The starting design is an antibody Fv, modelled against an anti-sigma factor antagonist from Nocardioidaceae. It sits across loops of the target and the helices and strands beside them, with both antibody chains taking part. Nothing here is measured in a lab: structures and binding effects alike are computational predictions.

Target sequence: MSLPHISRSEHGDTIVLRPVGEFDLSNLDLLRSTFLEAATPETSRIVIDLSGTTFVDSMAIGTMLGVARRANGWGGWVRLVGPRPNVRRVLHLTGLDKVFAMYDTVDQAVMHVQT

Starting design: VH: QVQLQQSDAELVKPGASVKISCKASGYNFTSYRMHWVKQKPEQGLEWIGYIWTDNGGTKYNEKFKGKATLTADKSSSTAYMQLNSLTSEDSAVYFCKMSGKGYWGQGTTLTVSS VL: DIVMTQSQKFMSTSLGNRVSVTCKASQNVEKYVAWFQQKPGQSPKTLIYSTNKRVSGVPDRFTGSGSGTDFTLTINNVQSEDLAEYFCQQADGKSPTFGGGTKLEIK

The two are predicted to dock like this:
Amino acid sequence: MSLPHISRSEHGDTIVLRPVGEFDLSNLDLLRSTFLEAATPETSRIVIDLSGTTFVDSMAIGTMLGVARRANGWGGWVRLVGPRPNVRRVLHLTGLDKVFAMYDTVDQAVMHVQT
Amino acid sequence: QVQLQQSDAELVKPGASVKISCKASGYNFTSYRMHWVKQKPEQGLEWIGYIWTDNGGTKYNEKFKGKATLTADKSSSTAYMQLNSLTSEDSAVYFCKMSGKGYWGQGTTLTVSS
Amino acid sequence: DIVMTQSQKFMSTSLGNRVSVTCKASQNVEKYVAWFQQKPGQSPKTLIYSTNKRVSGVPDRFTGSGSGTDFTLTINNVQSEDLAEYFCQQADGKSPTFGGGTKLEIK
């Protein structure tokens, strides 16, 4: 079983972050540091690819909100990709499915121009 | 290779308008903002604004609101800056700049002569 | 607007020396400072972003440092092609702003 990790790629001014595994208090420092480093004045469009994420808790959710507030402050956005049923349920129960636009693929999230 | 090719130098009279173009090649035009920067001789650089080339959304330096209008044409991979109500203070070299990378256009010299 | 001050307008050095170009922000800009090189008759070129991150292809003799309000571009082992003007820029505020520039001469 591999340790939780986050991969990063660039699609122009858009940063794609792919957290893989479970994210909770035990690895919050990894999540916060990686997400804060990705959201900058120059890279304010963030895609969070949740297709490899098996669990998120309230602290992980709070980090995603924090990144979204920073990105929005610089005129960008945060978009979500492929949350699994259990993660989608957490997003629904916390109301974040109304805060974040969600997409099936990274390409859709990066290319979507509809506001 | 990335290239930003700007339109030729302009000599115009006070009160006129000018539209400077910046044609991009070698990268996905709609994936990056396009910035515009003003440089006067022996002075620093001034940021004018940027445009999101995918949707046309803009942000302007307050100093340039009403002076500059930024547009983009996705089909030709070209960004434009229109400068209105020109005065001698607008005489400068104007650069387009791709966001996130070190790529700049070659500059367009604007001379406003009365 | 955030004022970026480069107090040294001109600097002169010899090949192989180490020089430091300084930049002071009028308020805290965290780490969101970039450095540009402009050779005579050319467009600017980005060297450093986020205080200390080199753009791909920039020689490692260019380094950036600082935080908050005080920032430095250091050029180690100065080469003849480093004859240029150097500008800092903050990107944290409402509008990005540039320093006034520092011209480096090589003797």
């Amino acid at each position: 079983m591999s340790l939780p990790h986050i991969s990063r790629s660039e699609h122009g001014d858009t940063i794609v972050l792919r957290p893989v595994g479970e994210f909770d208090l035990s690895n919050l420092d990894l999540l916060r540091s990686t997400f804060l480093e990705a959201a900058t004045p120059e890279t304010s469009r963030i895609v969070i690819d949740l297709s490899g994420t098996t669990f998120v808790d309230s602290m992980a959710i709070g980090t995603m909100l924090g990144v979204a507030r920073r990105a929005n402050g610089w005129g960008g956005w945060v978009r979500l990709v492929g949350p699994r049923p259990n993660v989608r349920r957490v997003l629904h129960l916390t109301g974040l499915d109304k805060v974040f636009a969600m997409y099936d693929t990274v390409d859709q999230a990066v290319m979507h121009v509809q506001t | 290779q990335v290239q930003l090719q700007q339109s030729d130098a302009e000599l115009v009279k006070p009160g006129a308008s000018v539209k400077i173009s910046c044609k991009a090649s070698g990268y996905n035009f709609t994936s990056y903002r396009m910035h515009w920067v003003k440089q006067k001789p022996e002075q620093g650089l001034e940021w004018i604004g940027y445009i999101w080339t995918d949707n046309g959304g803009t942000k302007y330096n307050e100093k340039f609101k009403g002076k500059a209008t930024l547009t983009a044409d996705k089909s030709s991979s070209t960004a434009y800056m229109q400068l209105n109500s020109l005065t001698s203070e607008d005489s400068a070299v104007y650069f387009c700049k791709m966001s996130g990378k070190g790529y700049w256009g070659q500059g367009t010299t604007l001379t406003v002569s009365s | 607007d955030i004022v970026m001050t480069q107090s040294q307008k001109f600097m002169s050095t010899s090949l192989g020396n180490r020089v430091s170009v300084t930049c002071k922000a009028s308020q805290n800009v965290e780490k969101y400072v970039a450095w540009f090189q402009q050779k005579p008759g050319q467009s600017p070129k980005t060297l450093i972003y986020s205080t200390n991150k080199r753009v791909s292809g920039v020689p490692d003799r260019f380094t950036g440092s600082g935080s908050g309000t005080d920032f430095t571009l250091t050029i180690n082992n100065v080469q003849s092609e480093d004859l240029a003007e150097y500008f800092c820029q903050q990107a944290d505020g409402k509008s990005p702003t540039f320093g006034g520039g520092t011209k480096l001469e090589i003797k």

Residues are numbered sequentially along each chain, not by an antibody scheme. The heavy chain gathers around target D13, which forms a salt bridge with heavy-chain R33, hydrogen-bonds with heavy-chain S31 and S99, and touches heavy-chain Y32 and W52. Nearby, heavy-chain W52 and D54 meet target R45. Light-chain Y32 lies against target T40, P41 and W74, light-chain A91 touches target P41, and light-chain K31 pairs with target E37. This design is our first running best.

Problem: Is the mutant with W to R at heavy-chain position 52 predicted to bind worse than the running best?

Solution: Yes, far worse. The tryptophan rests against target D13 and R45, while the mutant cannot be placed reliably on the target. Arginine probably costs a broad, flat contact and brings a positive charge close to that of R45.

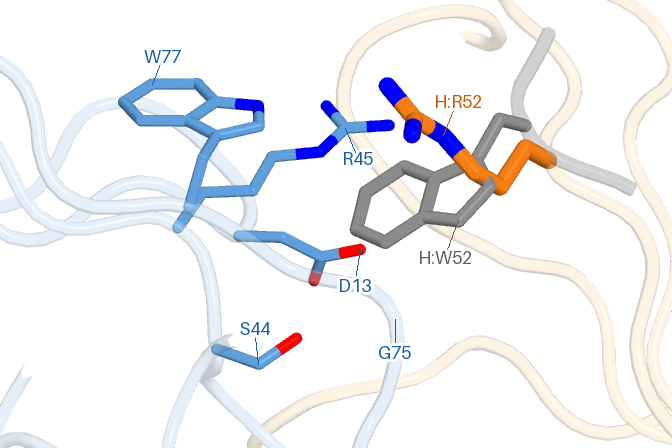
W to R at heavy-chain position 52, with the old side chain in gray, the new one in orange, and target residues including D13 and R45 in blue. In every panel, a dashed line is a polar contact in that particular model; the discussion ignores those that don't recur across predictions.

Problem: Do D to E at heavy-chain position 54 and K to R at light-chain position 53 leave predicted affinity intact?

Solution: No, it drops sharply, and the binding position becomes uncertain. Heavy-chain D54 forms a salt bridge with target R45, whereas light-chain K53 only grazes target E37. Both mutations conserve charge, so geometry is the likelier issue. Glutamate may be too long for the bridge, though this pair alone cannot assign blame.

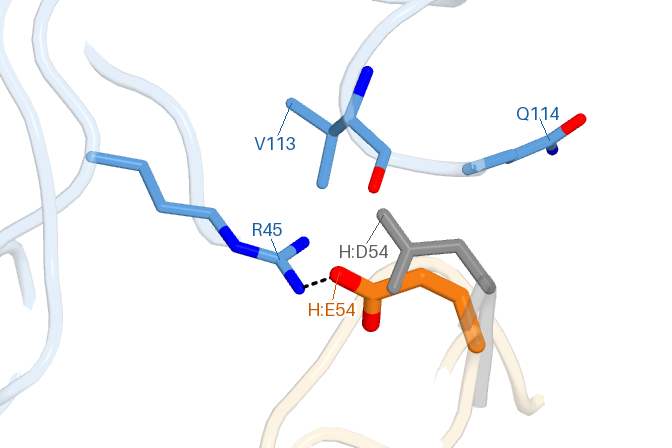
D to E at heavy-chain position 54, beside target R45, V113 and Q114.

Problem: Does S to Y at heavy-chain position 99 strengthen predicted binding?

Solution: No, it gets much weaker. The small serine hydrogen-bonds to target D13, and no dependable complex emerges with tyrosine. Tyrosine has a hydroxyl too, but carries it at the end of a ring that probably does not fit this crowded spot.

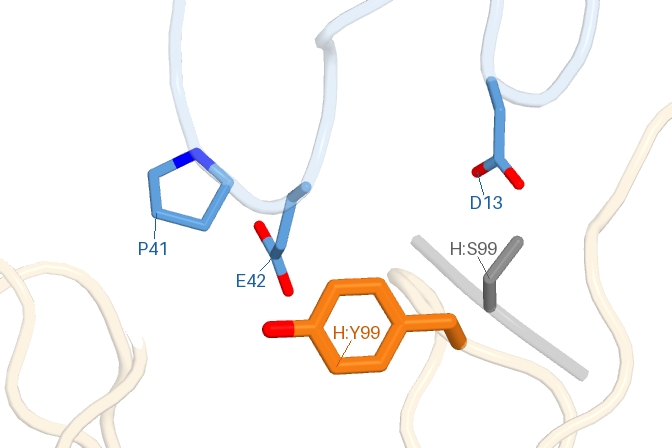
S to Y at heavy-chain position 99, near target D13, P41 and E42.

Problem: Is the mutant with Y to R at light-chain position 32 expected to bind worse than the running best?

Solution: Yes, by a wide margin. The tyrosine covers target T40, P41 and W74 and hydrogen-bonds to target R70. The mutant has no trustworthy placement, plausibly because a flexible, positive side chain suits neither that largely nonpolar patch nor the neighboring arginine.

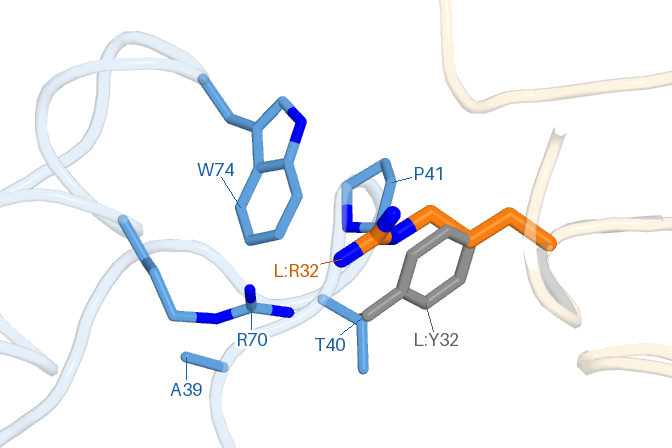
Y to R at light-chain position 32, laid onto the earlier design's pose beside target P41, R70 and W74.

Problem: Does Y to G at light-chain position 32 preserve computed affinity?

Solution: No, it falls steeply. Glycine leaves no side chain to meet target T40, P41, R70 or W74, and the modelled complex is again unreliable. Since this mutation adds no charge, the missing ring looks important, although a floppier loop could contribute.

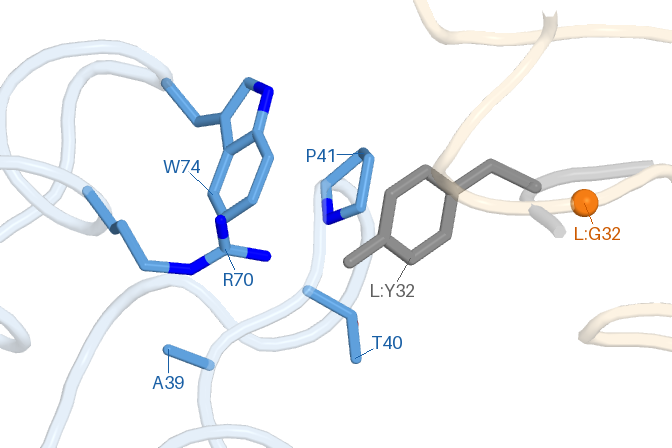
Y to G at light-chain position 32, overlaid on the earlier design's pose with target T40, P41 and W74.

Problem: Does K to R at light-chain position 53, on its own, strengthen modelled binding?

Solution: No, it stays about the same, and the mutation is not kept. Arginine brushes target E37 as lightly as lysine does. This points to D to E at heavy-chain position 54 as the likely cause of the earlier double mutant's decline.

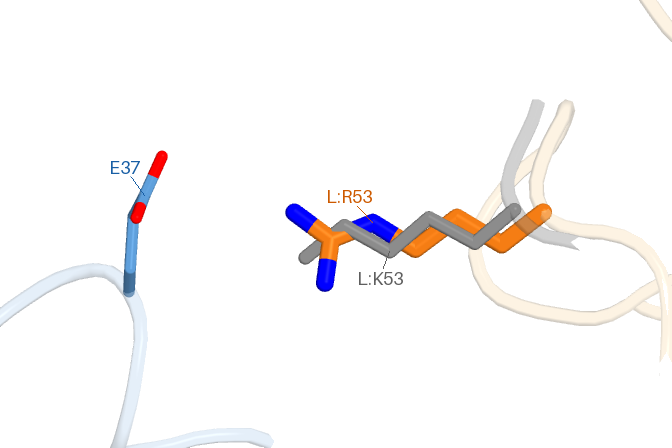
K to R at light-chain position 53, next to target E37.

Problem: With R to N at heavy-chain position 33 and D to G at heavy-chain position 54, is predicted binding worse than in the running best?

Solution: Yes, much worse. Heavy-chain R33 pairs with target D13 and hydrogen-bonds to the backbone of target P41 and E42, while heavy-chain D54 pairs with target R45. Neither replacement can form a salt bridge, which may be why no convincing complex appears. Their separate effects are unknown.

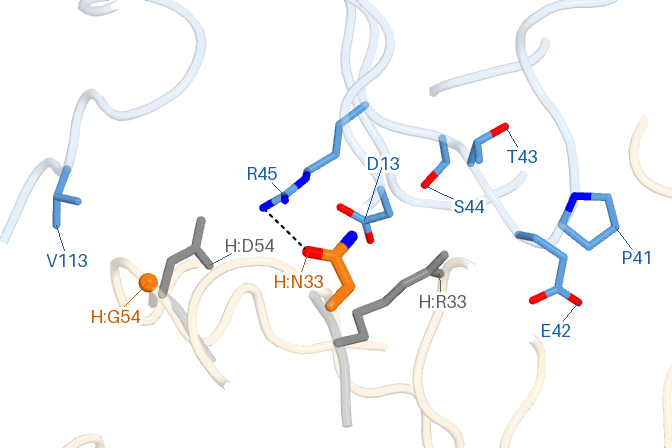
R to N at heavy-chain position 33 and D to G at heavy-chain position 54, with target D13, P41, E42 and R45.

Problem: Does A to L at light-chain position 91 leave predicted affinity unchanged?

Solution: No, it actually increases. Alanine touches target P41, and leucine holds that contact while reaching target E42 as well. The longer nonpolar side chain seems to fill spare room along this loop. This mutant becomes the running best.

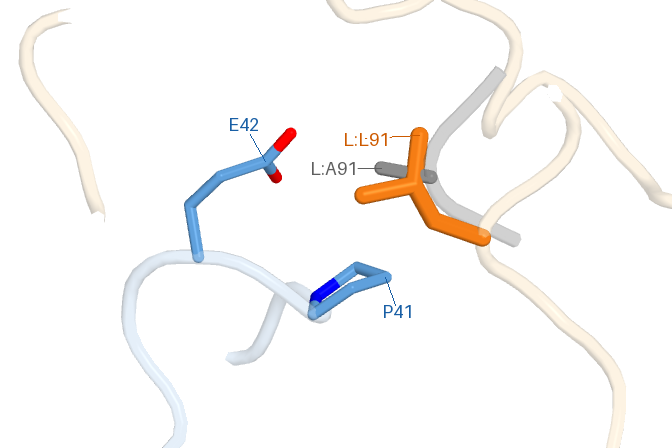
A to L at light-chain position 91, beside target P41 and E42.

Problem: Do R to L at heavy-chain position 33 and S to L at heavy-chain position 99 strengthen computed binding?

Solution: No, it weakens greatly, with no clear docking arrangement. Both original residues are polar partners of target D13. Leucine side chains offer neither charge nor hydrogen bonds, so together they would probably leave the aspartate unsatisfied in greasy surroundings.

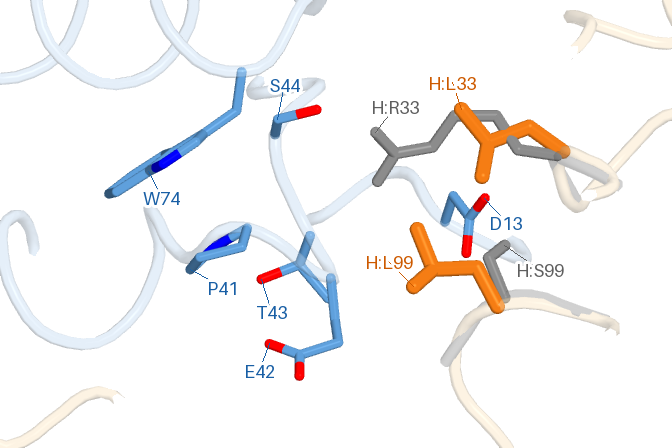
R to L at heavy-chain position 33 and S to L at heavy-chain position 99, laid onto the earlier design's pose near target D13, P41 and E42.

Problem: Is the mutant with D to Y at light-chain position 92 predicted to bind worse than the running best?

Solution: No, it's better. Aspartate hardly reaches target W74, whereas tyrosine leans against it and gains a backbone hydrogen bond to it. An aromatic ring is plausibly a better neighbor for tryptophan than a small charged group. The mutation joins light-chain L91 in the running best.

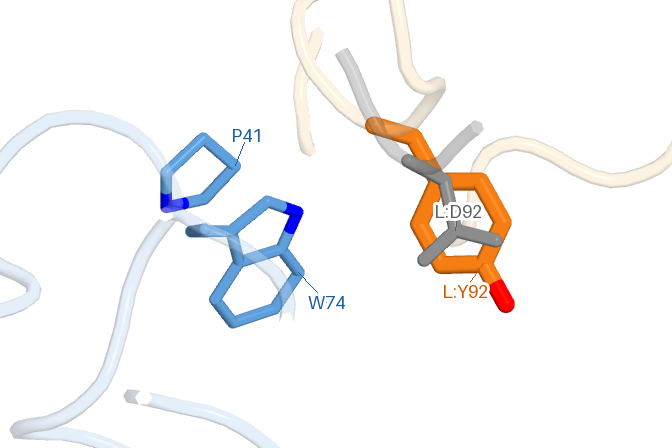
D to Y at light-chain position 92, with target P41 and W74.

Problem: Does Y to F at light-chain position 32 leave modelled affinity intact?

Solution: Yes, it is about the same. Phenylalanine still covers target T40, P41 and W74 but loses the hydrogen bond to target R70. Meanwhile, light-chain K53 gains a salt bridge with target E37. The ring appears to matter more than the hydroxyl, though the new bridge could mask a loss. The running best keeps tyrosine.

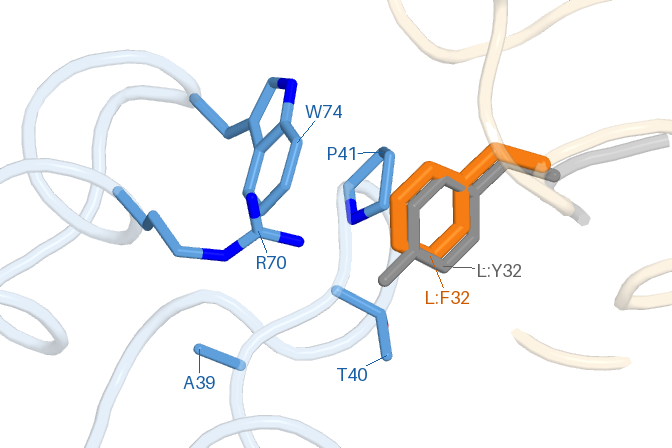
Y to F at light-chain position 32, among target T40, P41, R70 and W74.

Problem: Do W to R at heavy-chain position 52 and T to S at light-chain position 51 strengthen predicted binding?

Solution: No, it gets far weaker. Heavy-chain W52 lies against target R45, light-chain T51 makes no consistent target contact, and the double mutant's placement is uncertain. The arginine is the likely culprit, given its similar result alone.

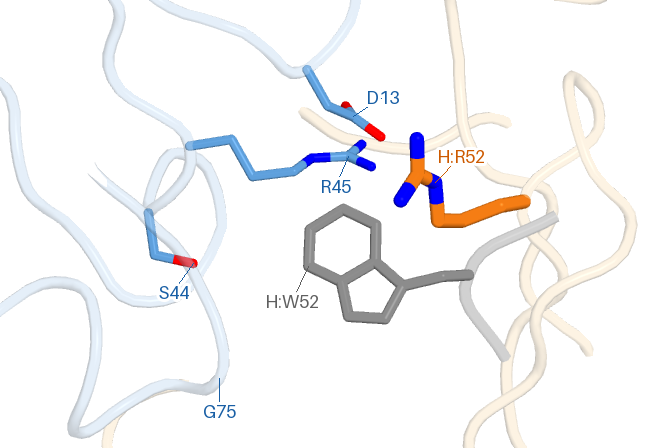
W to R at heavy-chain position 52, near target D13, S44, R45 and G75.

Problem: Is the mutant with Y to Q at light-chain position 32 expected to bind worse than the running best?

Solution: Yes, far worse. Glutamine touches target T40 but gives up P41, R70 and W74. Light-chain L91 also loses target P41, and light-chain Y92 loses its hold on target W74. New contacts from heavy-chain R33 to target E42 and heavy-chain W52 to target D13 do not compensate. Of the replacements tried here, only phenylalanine holds up, suggesting that a ring both covers the patch and steadies its neighbors.

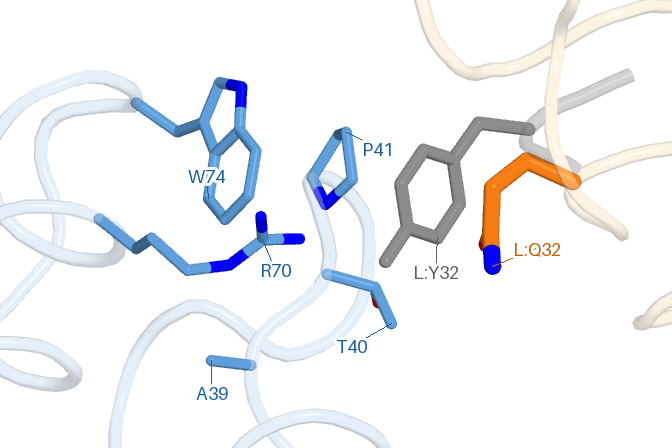
Y to Q at light-chain position 32, beside target T40, P41, R70 and W74.

Problem: Do G to Y at heavy-chain position 100 and S to N at light-chain position 95 leave computed affinity where it is?

Solution: No, it rises, and both mutations enter the running best. Glycine offers just a backbone hydrogen bond to target E42. Tyrosine keeps it, hydrogen-bonds to target R8 and E10, and nestles against target E10, D13, E42 and T43. Heavy-chain K97 gains a salt bridge with target E42, while heavy-chain Y32 slips off target D13. Light-chain position 95 has no steady target contact before or after, so the tyrosine's reach across this polar surface is the likelier explanation, though neither mutation is tested alone.

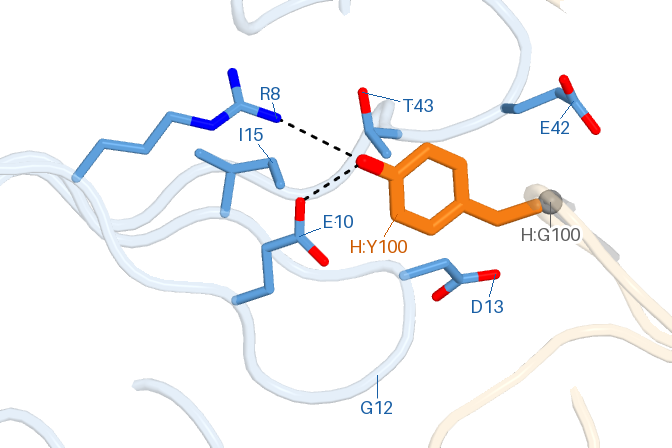
G to Y at heavy-chain position 100, with target R8, E10, D13, E42 and T43.

Problem: Do R to H at heavy-chain position 33 and L to K at light-chain position 91 strengthen predicted binding?

Solution: No, it becomes much weaker, and the antibody finds no reliable seat. Histidine is shorter than arginine and mostly uncharged, so it probably cannot link target D13 with the backbone of target P41 and E42. Lysine puts a charge where leucine rests against those same loop residues, P41 and E42. Either mutation, or both, could be responsible.

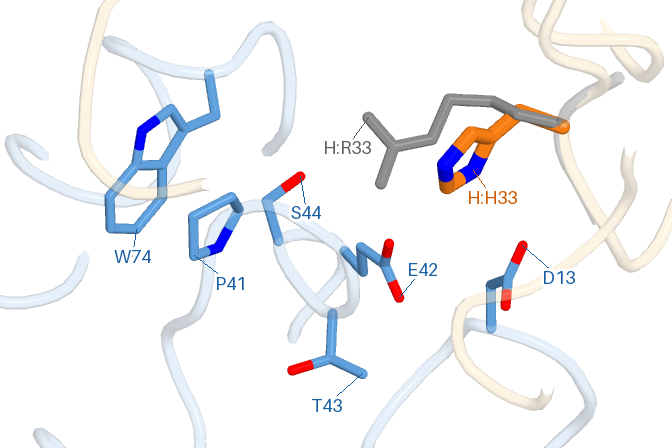
R to H at heavy-chain position 33, near target D13, P41 and E42.

The best design overall carries G to Y at heavy-chain position 100 and, in the light chain, A to L at position 91, D to Y at position 92 and S to N at position 95. It is predicted to bind far better than the start, with a confidently modelled interface.

Final design: VH: QVQLQQSDAELVKPGASVKISCKASGYNFTSYRMHWVKQKPEQGLEWIGYIWTDNGGTKYNEKFKGKATLTADKSSSTAYMQLNSLTSEDSAVYFCKMSYKGYWGQGTTLTVSS VL: DIVMTQSQKFMSTSLGNRVSVTCKASQNVEKYVAWFQQKPGQSPKTLIYSTNKRVSGVPDRFTGSGSGTDFTLTINNVQSEDLAEYFCQQLYGKNPTFGGGTKLEIK

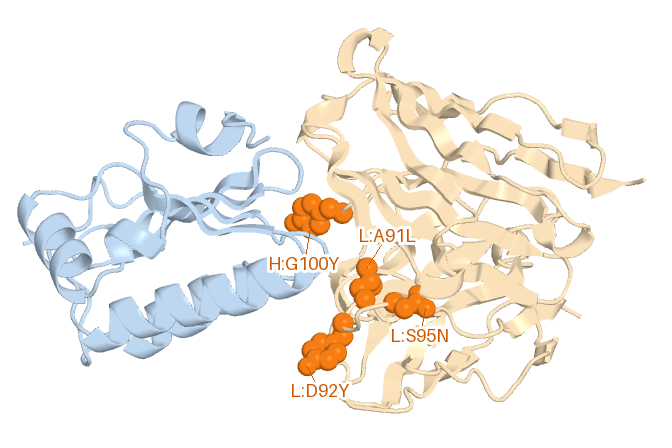
The whole final complex, with the target in pale blue, the binder in pale orange, and side chains that differ from the start as orange spheres.

So what does this target want? The predictions favor a polar core around target D13, supplied by a long, positive arginine at heavy-chain position 33 and a small, hydrogen-bonding serine at heavy-chain position 99. Beside target R45, they favor the broad ring of heavy-chain W52 and the short acidic side chain of heavy-chain D54. Over target T40, P41 and W74, they call for an aromatic residue at light-chain position 32, either tyrosine or phenylalanine.

The predicted gains come with larger side chains around that core: leucine at light-chain position 91 against target P41 and E42, tyrosine at light-chain position 92 beside target W74 (where the final model retains only its backbone hydrogen bond), and probably tyrosine at heavy-chain position 100, reaching target R8 and E10. Salt bridges complete the modelled interface, joining heavy-chain K97 and K101 to target E42 and E10, and light-chain E30 and K31 to target R70 and E37.

The predictions argue against trading the key rings for arginine, removing the ring at light-chain position 32, adding bulk at heavy-chain position 99, or stripping target D13 of its polar partners. Even a charge-conserving extension at heavy-chain position 54 appears costly.